# Fitting a minibinder to a cupin domain

A tryptophan sits in a loop of our target, a cupin domain-containing protein from Gammaproteobacteria. The site around it takes in several strands, a short helix and an acidic stretch near the end of the chain. This series ranked variants of a 94-residue helical minibinder against that surface. All structures and outcomes here were computed, and none came from an assay.

Target sequence: MKQKSMFETFAVLKPNLGVDAVDVSPTLYAELDKHYNKFNQHVLVSAHTFSQDWQVWEKHPAGDEIVMLLSGCCELVIRQASGEETQSLTSIGDFAIVPQNLWHTARTSTATQLLFITPGENTQNCDLDQA

Starting binder: MKKVDLKKLLKALRKAAEEGSKDMENQDELLAKVDEMLDSFLDNLLEIRKESSPEEFREDVFRSAKETIDAFFKFGGSKEAYEAVIKALEEELK

A model of the two together, with the target as the first chain:
Amino acid sequence: MKQKSMFETFAVLKPNLGVDAVDVSPTLYAELDKHYNKFNQHVLVSAHTFSQDWQVWEKHPAGDEIVMLLSGCCELVIRQASGEETQSLTSIGDFAIVPQNLWHTARTSTATQLLFITPGENTQNCDLDQA
Amino acid sequence: MKKVDLKKLLKALRKAAEEGSKDMENQDELLAKVDEMLDSFLDNLLEIRKESSPEEFREDVFRSAKETIDAFFKFGGSKEAYEAVIKALEEELK
């Protein structure tokens, strides 16, 4: 029996507090939207590796997101009414709370791994020039 | 009311990815991953066609495609390829 990795299998926390494991695929997010009622009141726990700045701004209208550093380092940039706020994640376990409905992105020049706990209903992305 | 031609849509997205990535040193690697994504996405679109009502089908295709494309490009690829593919999606489904 093989242990699951959050980089290969995401966890869906359902409104009834049950948890499903869902294997990552190229169409995962479309499948989540379809199979979980457009992700209404669901939370996704996921992990991702990146080694350069994100190509998009992202926001989560349904609630707050937790972003936690697993390895590497990055700057999390959150767009506020007053301007951009930058939070540095540099030690394992550092985390940020991205407030509901705020555009955010991440920047790094090194291989970085983050854990996300995301209320995913109606998540939106836009390119860096438009947000 | 226009029908959504799924093969025409996927061909337009592939062409946009190729044109938007022409200056990349690793274009072949990106396009191989795009081809893999589009193959998986076709299966998803065929399910949507079976399950969606006629009046919801175009919107369901757009939402599914945008979610897949956004996830594909979020952590990599090129900005120009991402922008070209999103533009092609919007043009095909407007």

In the starting model, binder K74 and F75 lay against that tryptophan, W54. The binder's helices 2 and 3 covered the target from P26 to K38, while helix 4 faced target D127 and D129. Each trial edited the best design so far, called the working design, and was compared with it.

## Trial 1: S64→Y

In the S64→Y variant, predicted binding was weaker than in the starting design. The serine, on binder helix 3, had only grazed target A30. With tyrosine there, the binder could not be placed reliably on the target, so there were no trustworthy contacts to explain the loss. The edit was dropped.

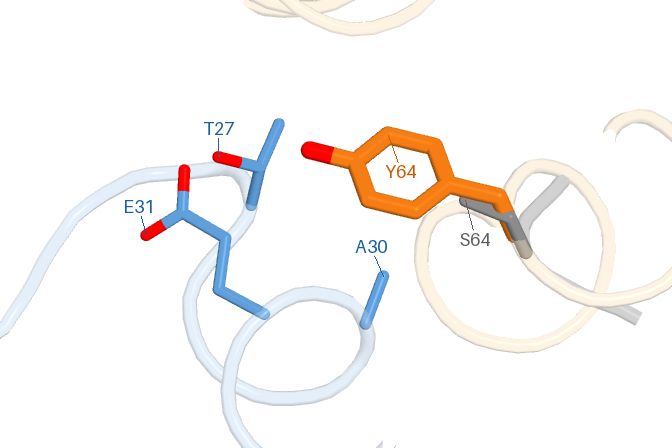
S64→Y near target T27, A30 and E31, with the old side chain in gray, the new one in orange and target residues in blue. Here and below, any dashes link polar atoms that lie close in one sampled model; the text counts only contacts that most of the models share.

## Trial 2: E67→I + K79→I

For E67→I + K79→I, the model expected binding to rise sharply. On helix 3, binder E67 had pressed its negative charge against target D33. Isoleucine removed that conflict and nestled against target Y29, A30 and D33. On helix 4, binder I79 rested on target D127, giving up the lysine's salt bridge to D129 and backbone hydrogen bond to Q55.

Replacing a repelled charge with a nonpolar contact at 67 seems the likelier source of the gain, though the pairing leaves the credit unsettled. Both edits entered the working design.

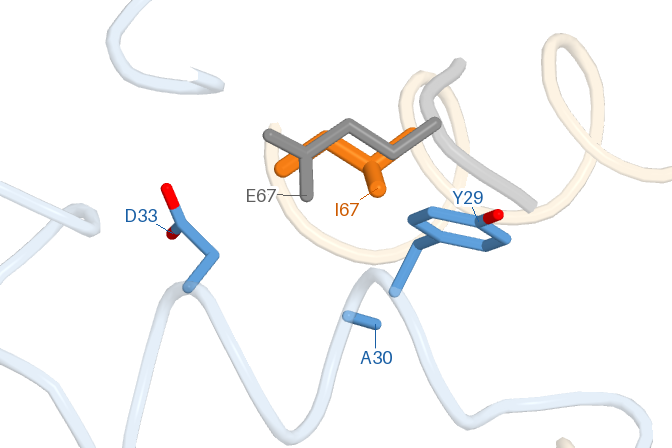
E67→I beside target Y29, A30 and D33.

## Trial 3: N44→F

With N44→F swapped in, the design became a far stronger binder in the prediction. The asparagine on helix 2 had hardly reached target T27 and E31, whereas phenylalanine lay against both and against A30. The ring probably buried surface that the smaller, polar side chain had left open.

Nearby, binder M37 met target P26 and binder I48 met target K34, whose salt bridge passed from binder E51 to D60. The edit was kept.

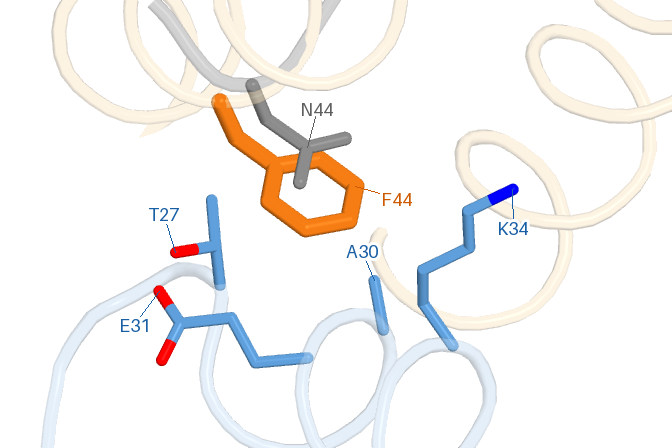
N44→F with target T27, A30, E31 and K34.

## Trial 4: I79→R

In the I79→R variant, modelled binding was about as strong as in the working design. Arginine traded the isoleucine's packing against target D127 for salt bridges to D127 and D129. Charged groups pay a price for shedding water, which may be why the new pairings brought no net gain. I79 stayed.

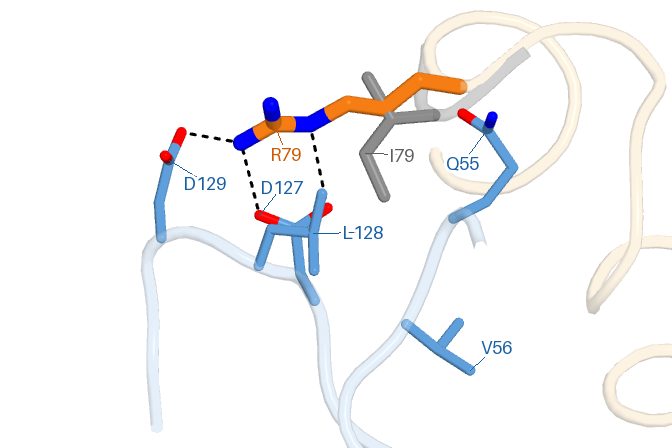
I79→R among target Q55, V56, D127, L128 and D129.

## Trial 5: F41→Y + F73→T

For F41→Y + F73→T, binding was expected to fall steeply. Binder position 41, on helix 2, still leaned on target T27, and position 73, on helix 3, remained at the fringe near target Q55. The losses appeared elsewhere, as binder M37 left target P26 and binder F75 left target W54.

Either phenylalanine might have supported the binder's own fold, but the contacts did not explain the size of the drop. Neither edit was kept.

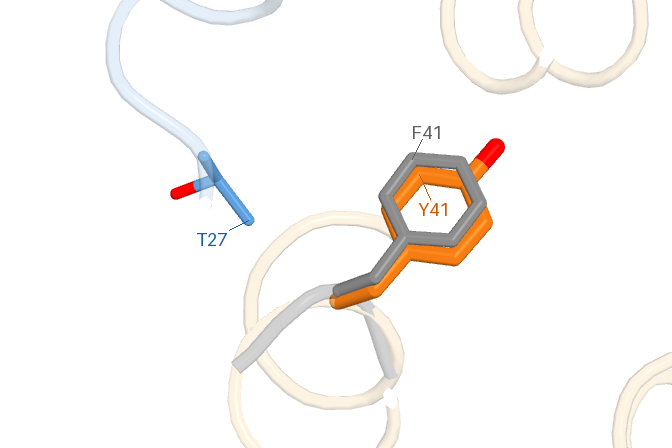
F41→Y next to target T27.

## Trial 6: D60→N + S64→Y

Swapping in D60→N + S64→Y, both on helix 3, left predicted binding much like that of the working design. Binder N60 lost the salt bridge to target K34, which binder E51 took over, and the tyrosine settled against target A30, D33 and K34.

The same tyrosine had fared poorly in trial 1, so its effect appeared to depend on its surroundings. The pair was set aside.

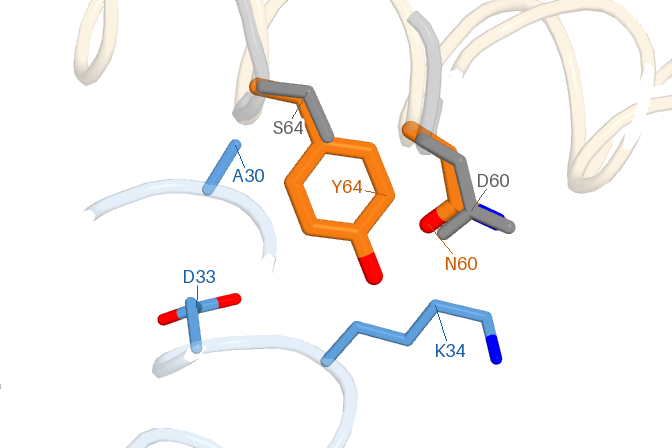
D60→N + S64→Y facing target A30, D33 and K34.

## Trial 7: I79→K + E83→K

In the I79→K + E83→K variant, the computed hold on the target was stronger. On helix 4, binder E83 had held a negative charge close to target D127. Lysine instead lay against D127 and formed a salt bridge with D129. The restored binder K79 regained its links to target Q55 and D129, while binder G77 gained a backbone hydrogen bond to target Q52 and binder Y82 met target C126 and D127.

Better charge matching with this acidic stretch plausibly explains the gain. Both edits were carried forward.

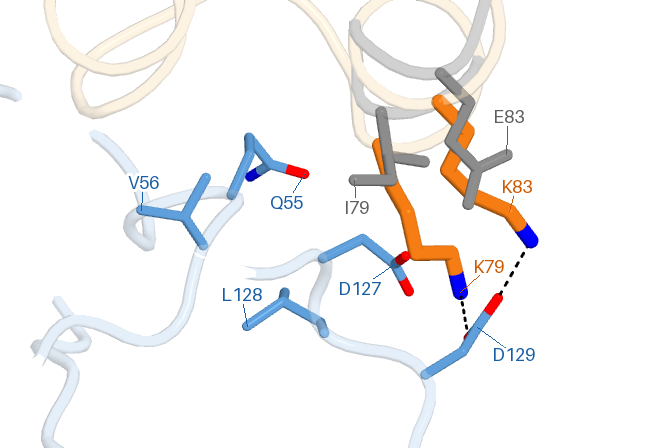
I79→K + E83→K with target Q55, V56, D127, L128 and D129.

## Trial 8: S52→Q

For S52→Q, the model expected binding to hold. This binder loop position only brushed target K34 with either side chain, so the longer glutamine found nothing new to grip. S52 stayed.

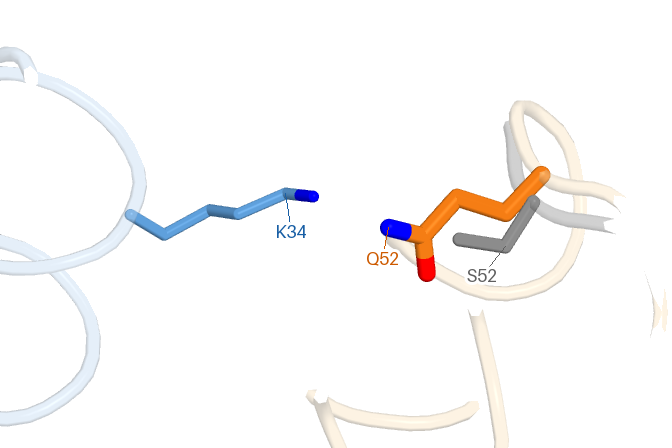
S52→Q near target K34.

## Trial 9: G76→H

With G76→H, the binder was predicted to bind much as before. Like the glycine, histidine in the loop after helix 3 merely skirted target Q52 and Q55. Elsewhere, binder K83 gained packing against target D129 and binder M37 lost touch with target P26. The edit was not adopted.

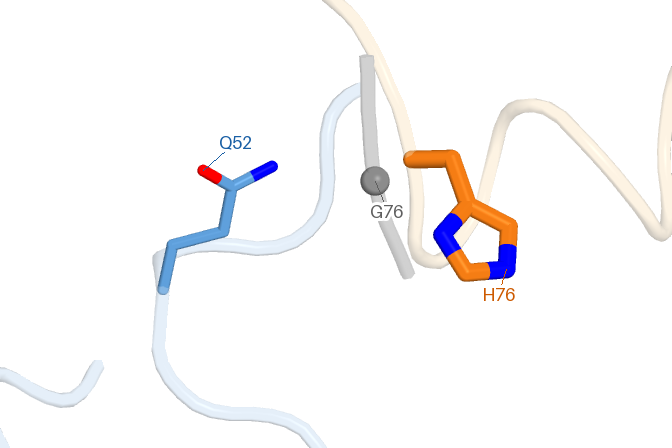
G76→H beside target Q52.

## Trial 10: K74→Y

In the K74→Y variant, predicted binding was weaker. At the end of helix 3, the lysine had stretched along target W54 and V56, formed a salt bridge with E58 and shared a backbone hydrogen bond with Q55. Tyrosine kept target V56, hydrogen-bonded to E58 and reached N125, but lost the salt bridge and the links to W54 and Q55.

Binder G77 and K79 also lost their backbone hydrogen bonds to the target, suggesting that the rigid, neutral ring unsettled its neighbours. K74 stayed.

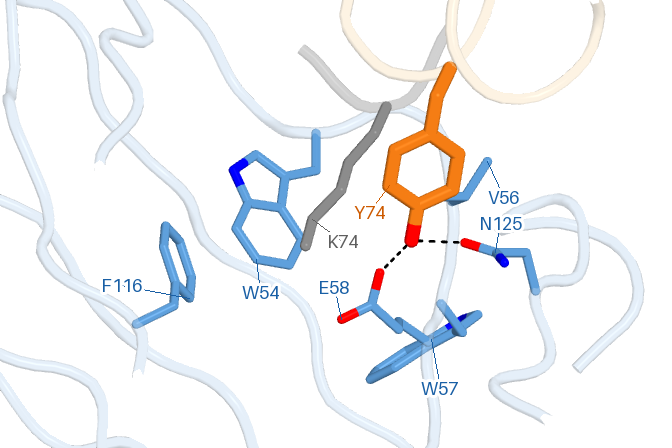
K74→Y among target W54, V56, W57, E58, F116 and N125.

## Trial 11: K66→Q + K83→R

For K66→Q + K83→R, binding was expected to stay level. On helix 3, glutamine lost the lysine's hydrogen bond to the backbone of target N125, though binder D70 gained a backbone hydrogen bond to that residue. Binder R83 formed salt bridges with target D127 and D129. Gains and losses may have cancelled, and the working design stood.

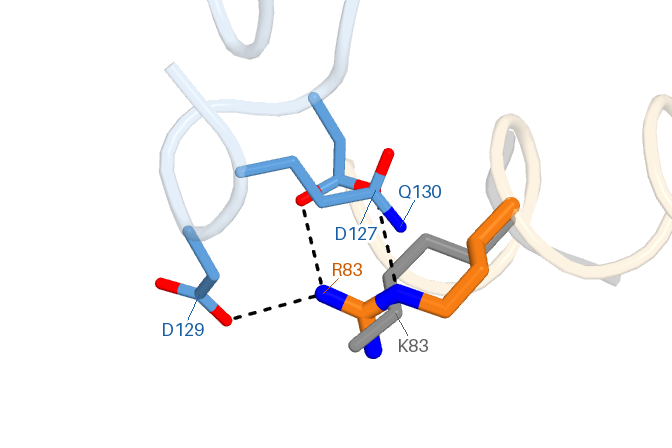
K83→R with target D127, D129 and Q130.

## Trial 12: S40→I + K79→N

Swapping in S40→I + K79→N gave a binder on a par with the working design in the model. On helix 2, isoleucine touched target P26 as serine had. Binder N79 kept the backbone hydrogen bond to target Q55 and exchanged the D129 salt bridge for contact with L128. A positive charge at 79 therefore seemed dispensable here. Neither edit was kept.

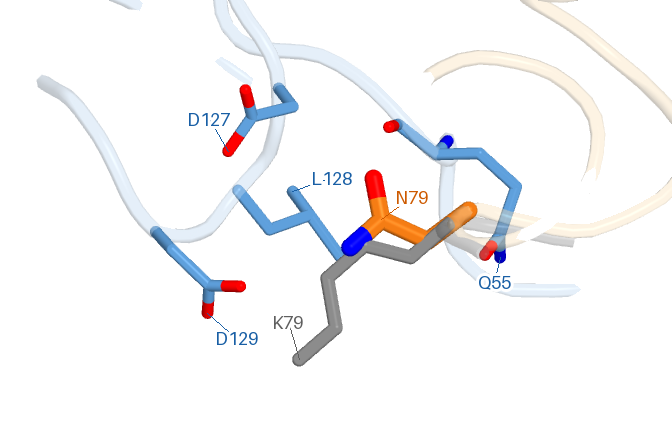
K79→N near target Q55, D127, L128 and D129.

## Trial 13: L46→D + K83→R

In the L46→D + K83→R variant, computed binding roughly matched the working design. Position 46, on binder helix 2, made no lasting target contact as either residue. Binder R83 again paired with target D127 and D129, and binder D70 and Y82 gained hydrogen bonds to target N125. Arginine looked like a fair substitute for lysine, but the pair was not carried forward.

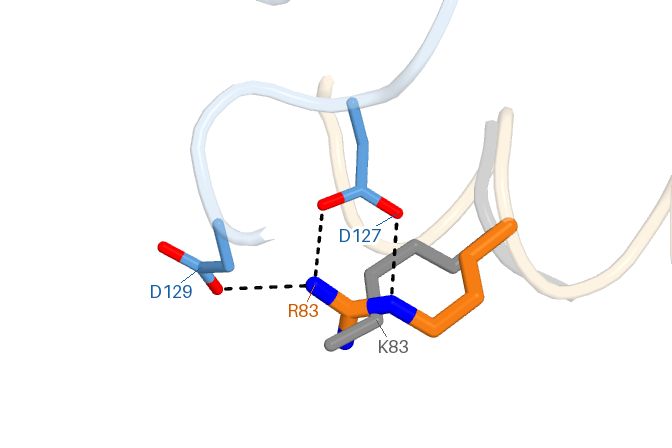
K83→R facing target D127 and D129.

## Trial 14: F75→L

For F75→L, the model expected binding to hold steady. From the loop after helix 3, phenylalanine had reached a cluster of target rings: H48, F50, W54 and F116. Leucine retained all but F116, suggesting that a sizeable hydrophobic side chain could serve without being aromatic. F75 stayed.

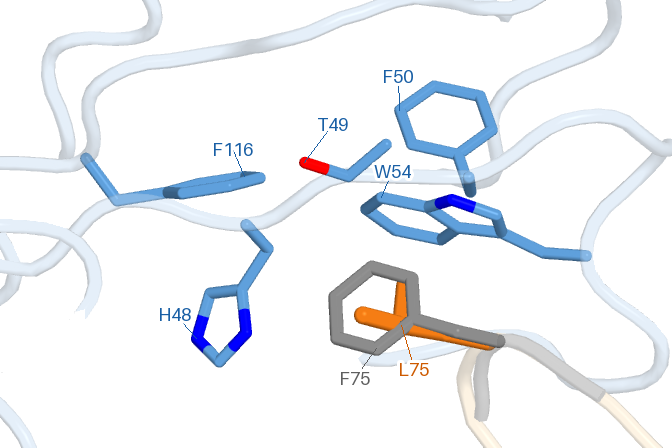
F75→L among target H48, T49, F50, W54 and F116.

## Trial 15: G76→Y

With G76→Y in place, predicted affinity ended up about the same. Tyrosine, like histidine earlier, made only glancing contact with target Q52 and Q55. Neighbouring binder F75 gained a backbone hydrogen bond to target Q52, to no evident benefit. The glycine remained.

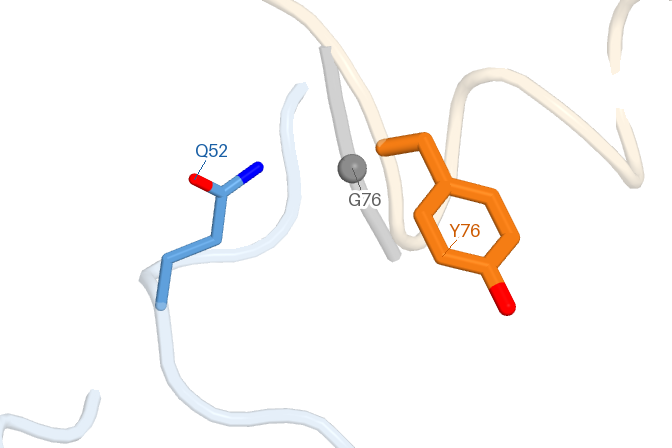
G76→Y beside target Q52.

## Trial 16: M37→K + F44→L

In the M37→K + F44→L variant, the modelled grip on the target was weaker. On helix 2, binder K37 still met target P26, but binder L44 reached only target T27, where phenylalanine had also covered A30 and E31. The salt bridge to target K34 moved back from binder D60 to E51.

Reduced coverage at 44 would fit trial 3, although the lysine may have contributed. Both edits were dropped.

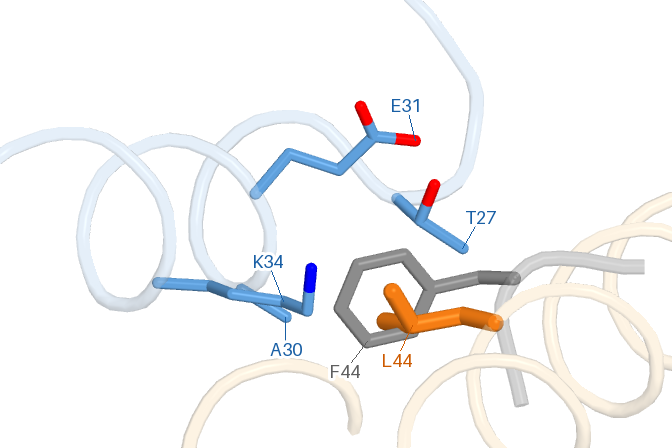
F44→L with target T27, A30, E31 and K34.

## Trial 17: M37→V + G77→H

For M37→V + G77→H, little change in binding was expected. Valine preserved the contact with target P26. In the binder loop, H77 lost the glycine's backbone hydrogen bond to target Q52, but G76 picked one up, perhaps compensating. Binder K79 also lost its bond to target Q55. The working design was unchanged.

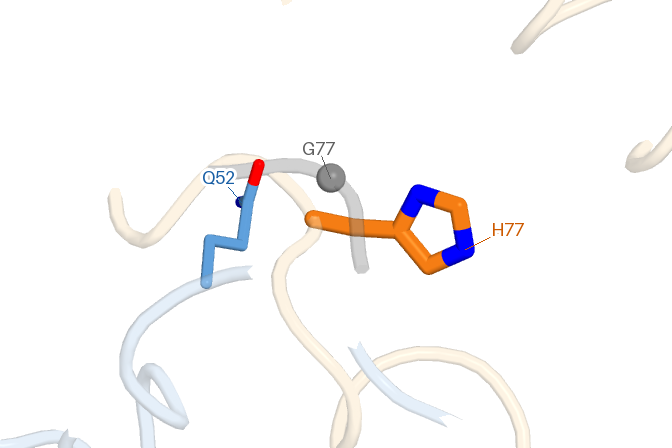
G77→H near target Q52.

## Trial 18: F41→L + T68→S

Swapping in F41→L + T68→S produced a design predicted to bind about equally well. Leucine maintained the contact with target T27, and position 68, on binder helix 3, remained at the margin near target P26 and A30. An aromatic ring at 41 appeared unnecessary in this pairing. Neither edit was kept.

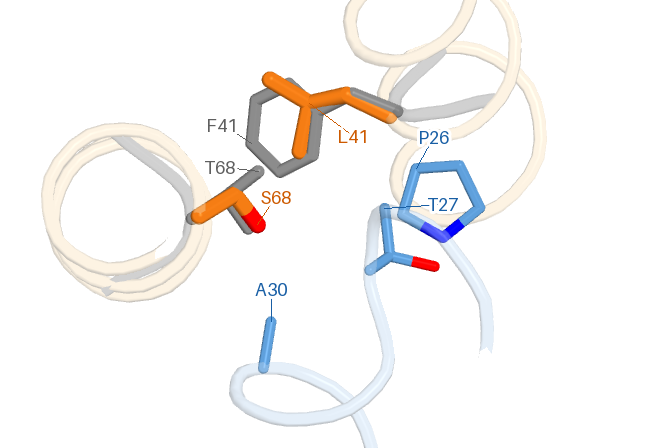
F41→L + T68→S beside target P26, T27 and A30.

## The final design

The best design overall came from trial 7. It differed from the start by N44→F + E67→I + E83→K, position 79 having returned to lysine. Its predicted binding was far stronger than the start's, and its interface was modelled with confidence.

Final binder: MKKVDLKKLLKALRKAAEEGSKDMENQDELLAKVDEMLDSFLDFLLEIRKESSPEEFREDVFRSAKITIDAFFKFGGSKEAYKAVIKALEEELK

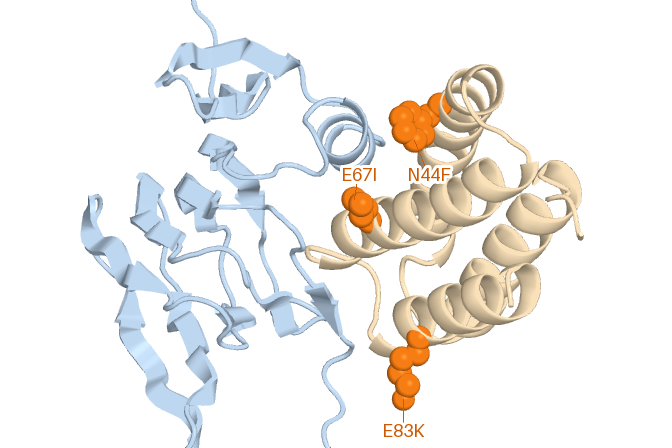
The whole final complex, with the target in pale blue, the binder in pale orange and side chains that differ from the start as orange spheres.

## What this target wants from a binder

Along the target's T27 to D33 stretch, the predictions favor nonpolar coverage: a large ring at binder position 44 and, judging from a paired edit, isoleucine at 67. Around target W54, they favor lysine at binder 74, which also reaches target E58, and phenylalanine or leucine at binder 75. Opposite target D127 and D129, they favor lysine or arginine at binder 83, while binder 79 accepts a wider range of side chains.

The predictions argue against acidic residues facing target D33 or D127, tyrosine at binder 74, and the pairs F41→Y + F73→T and M37→K + F44→L. Tyrosine at binder 64 ranged from harmful to neutral with context, and larger side chains at fringe positions 52 and 76 added no predicted binding strength.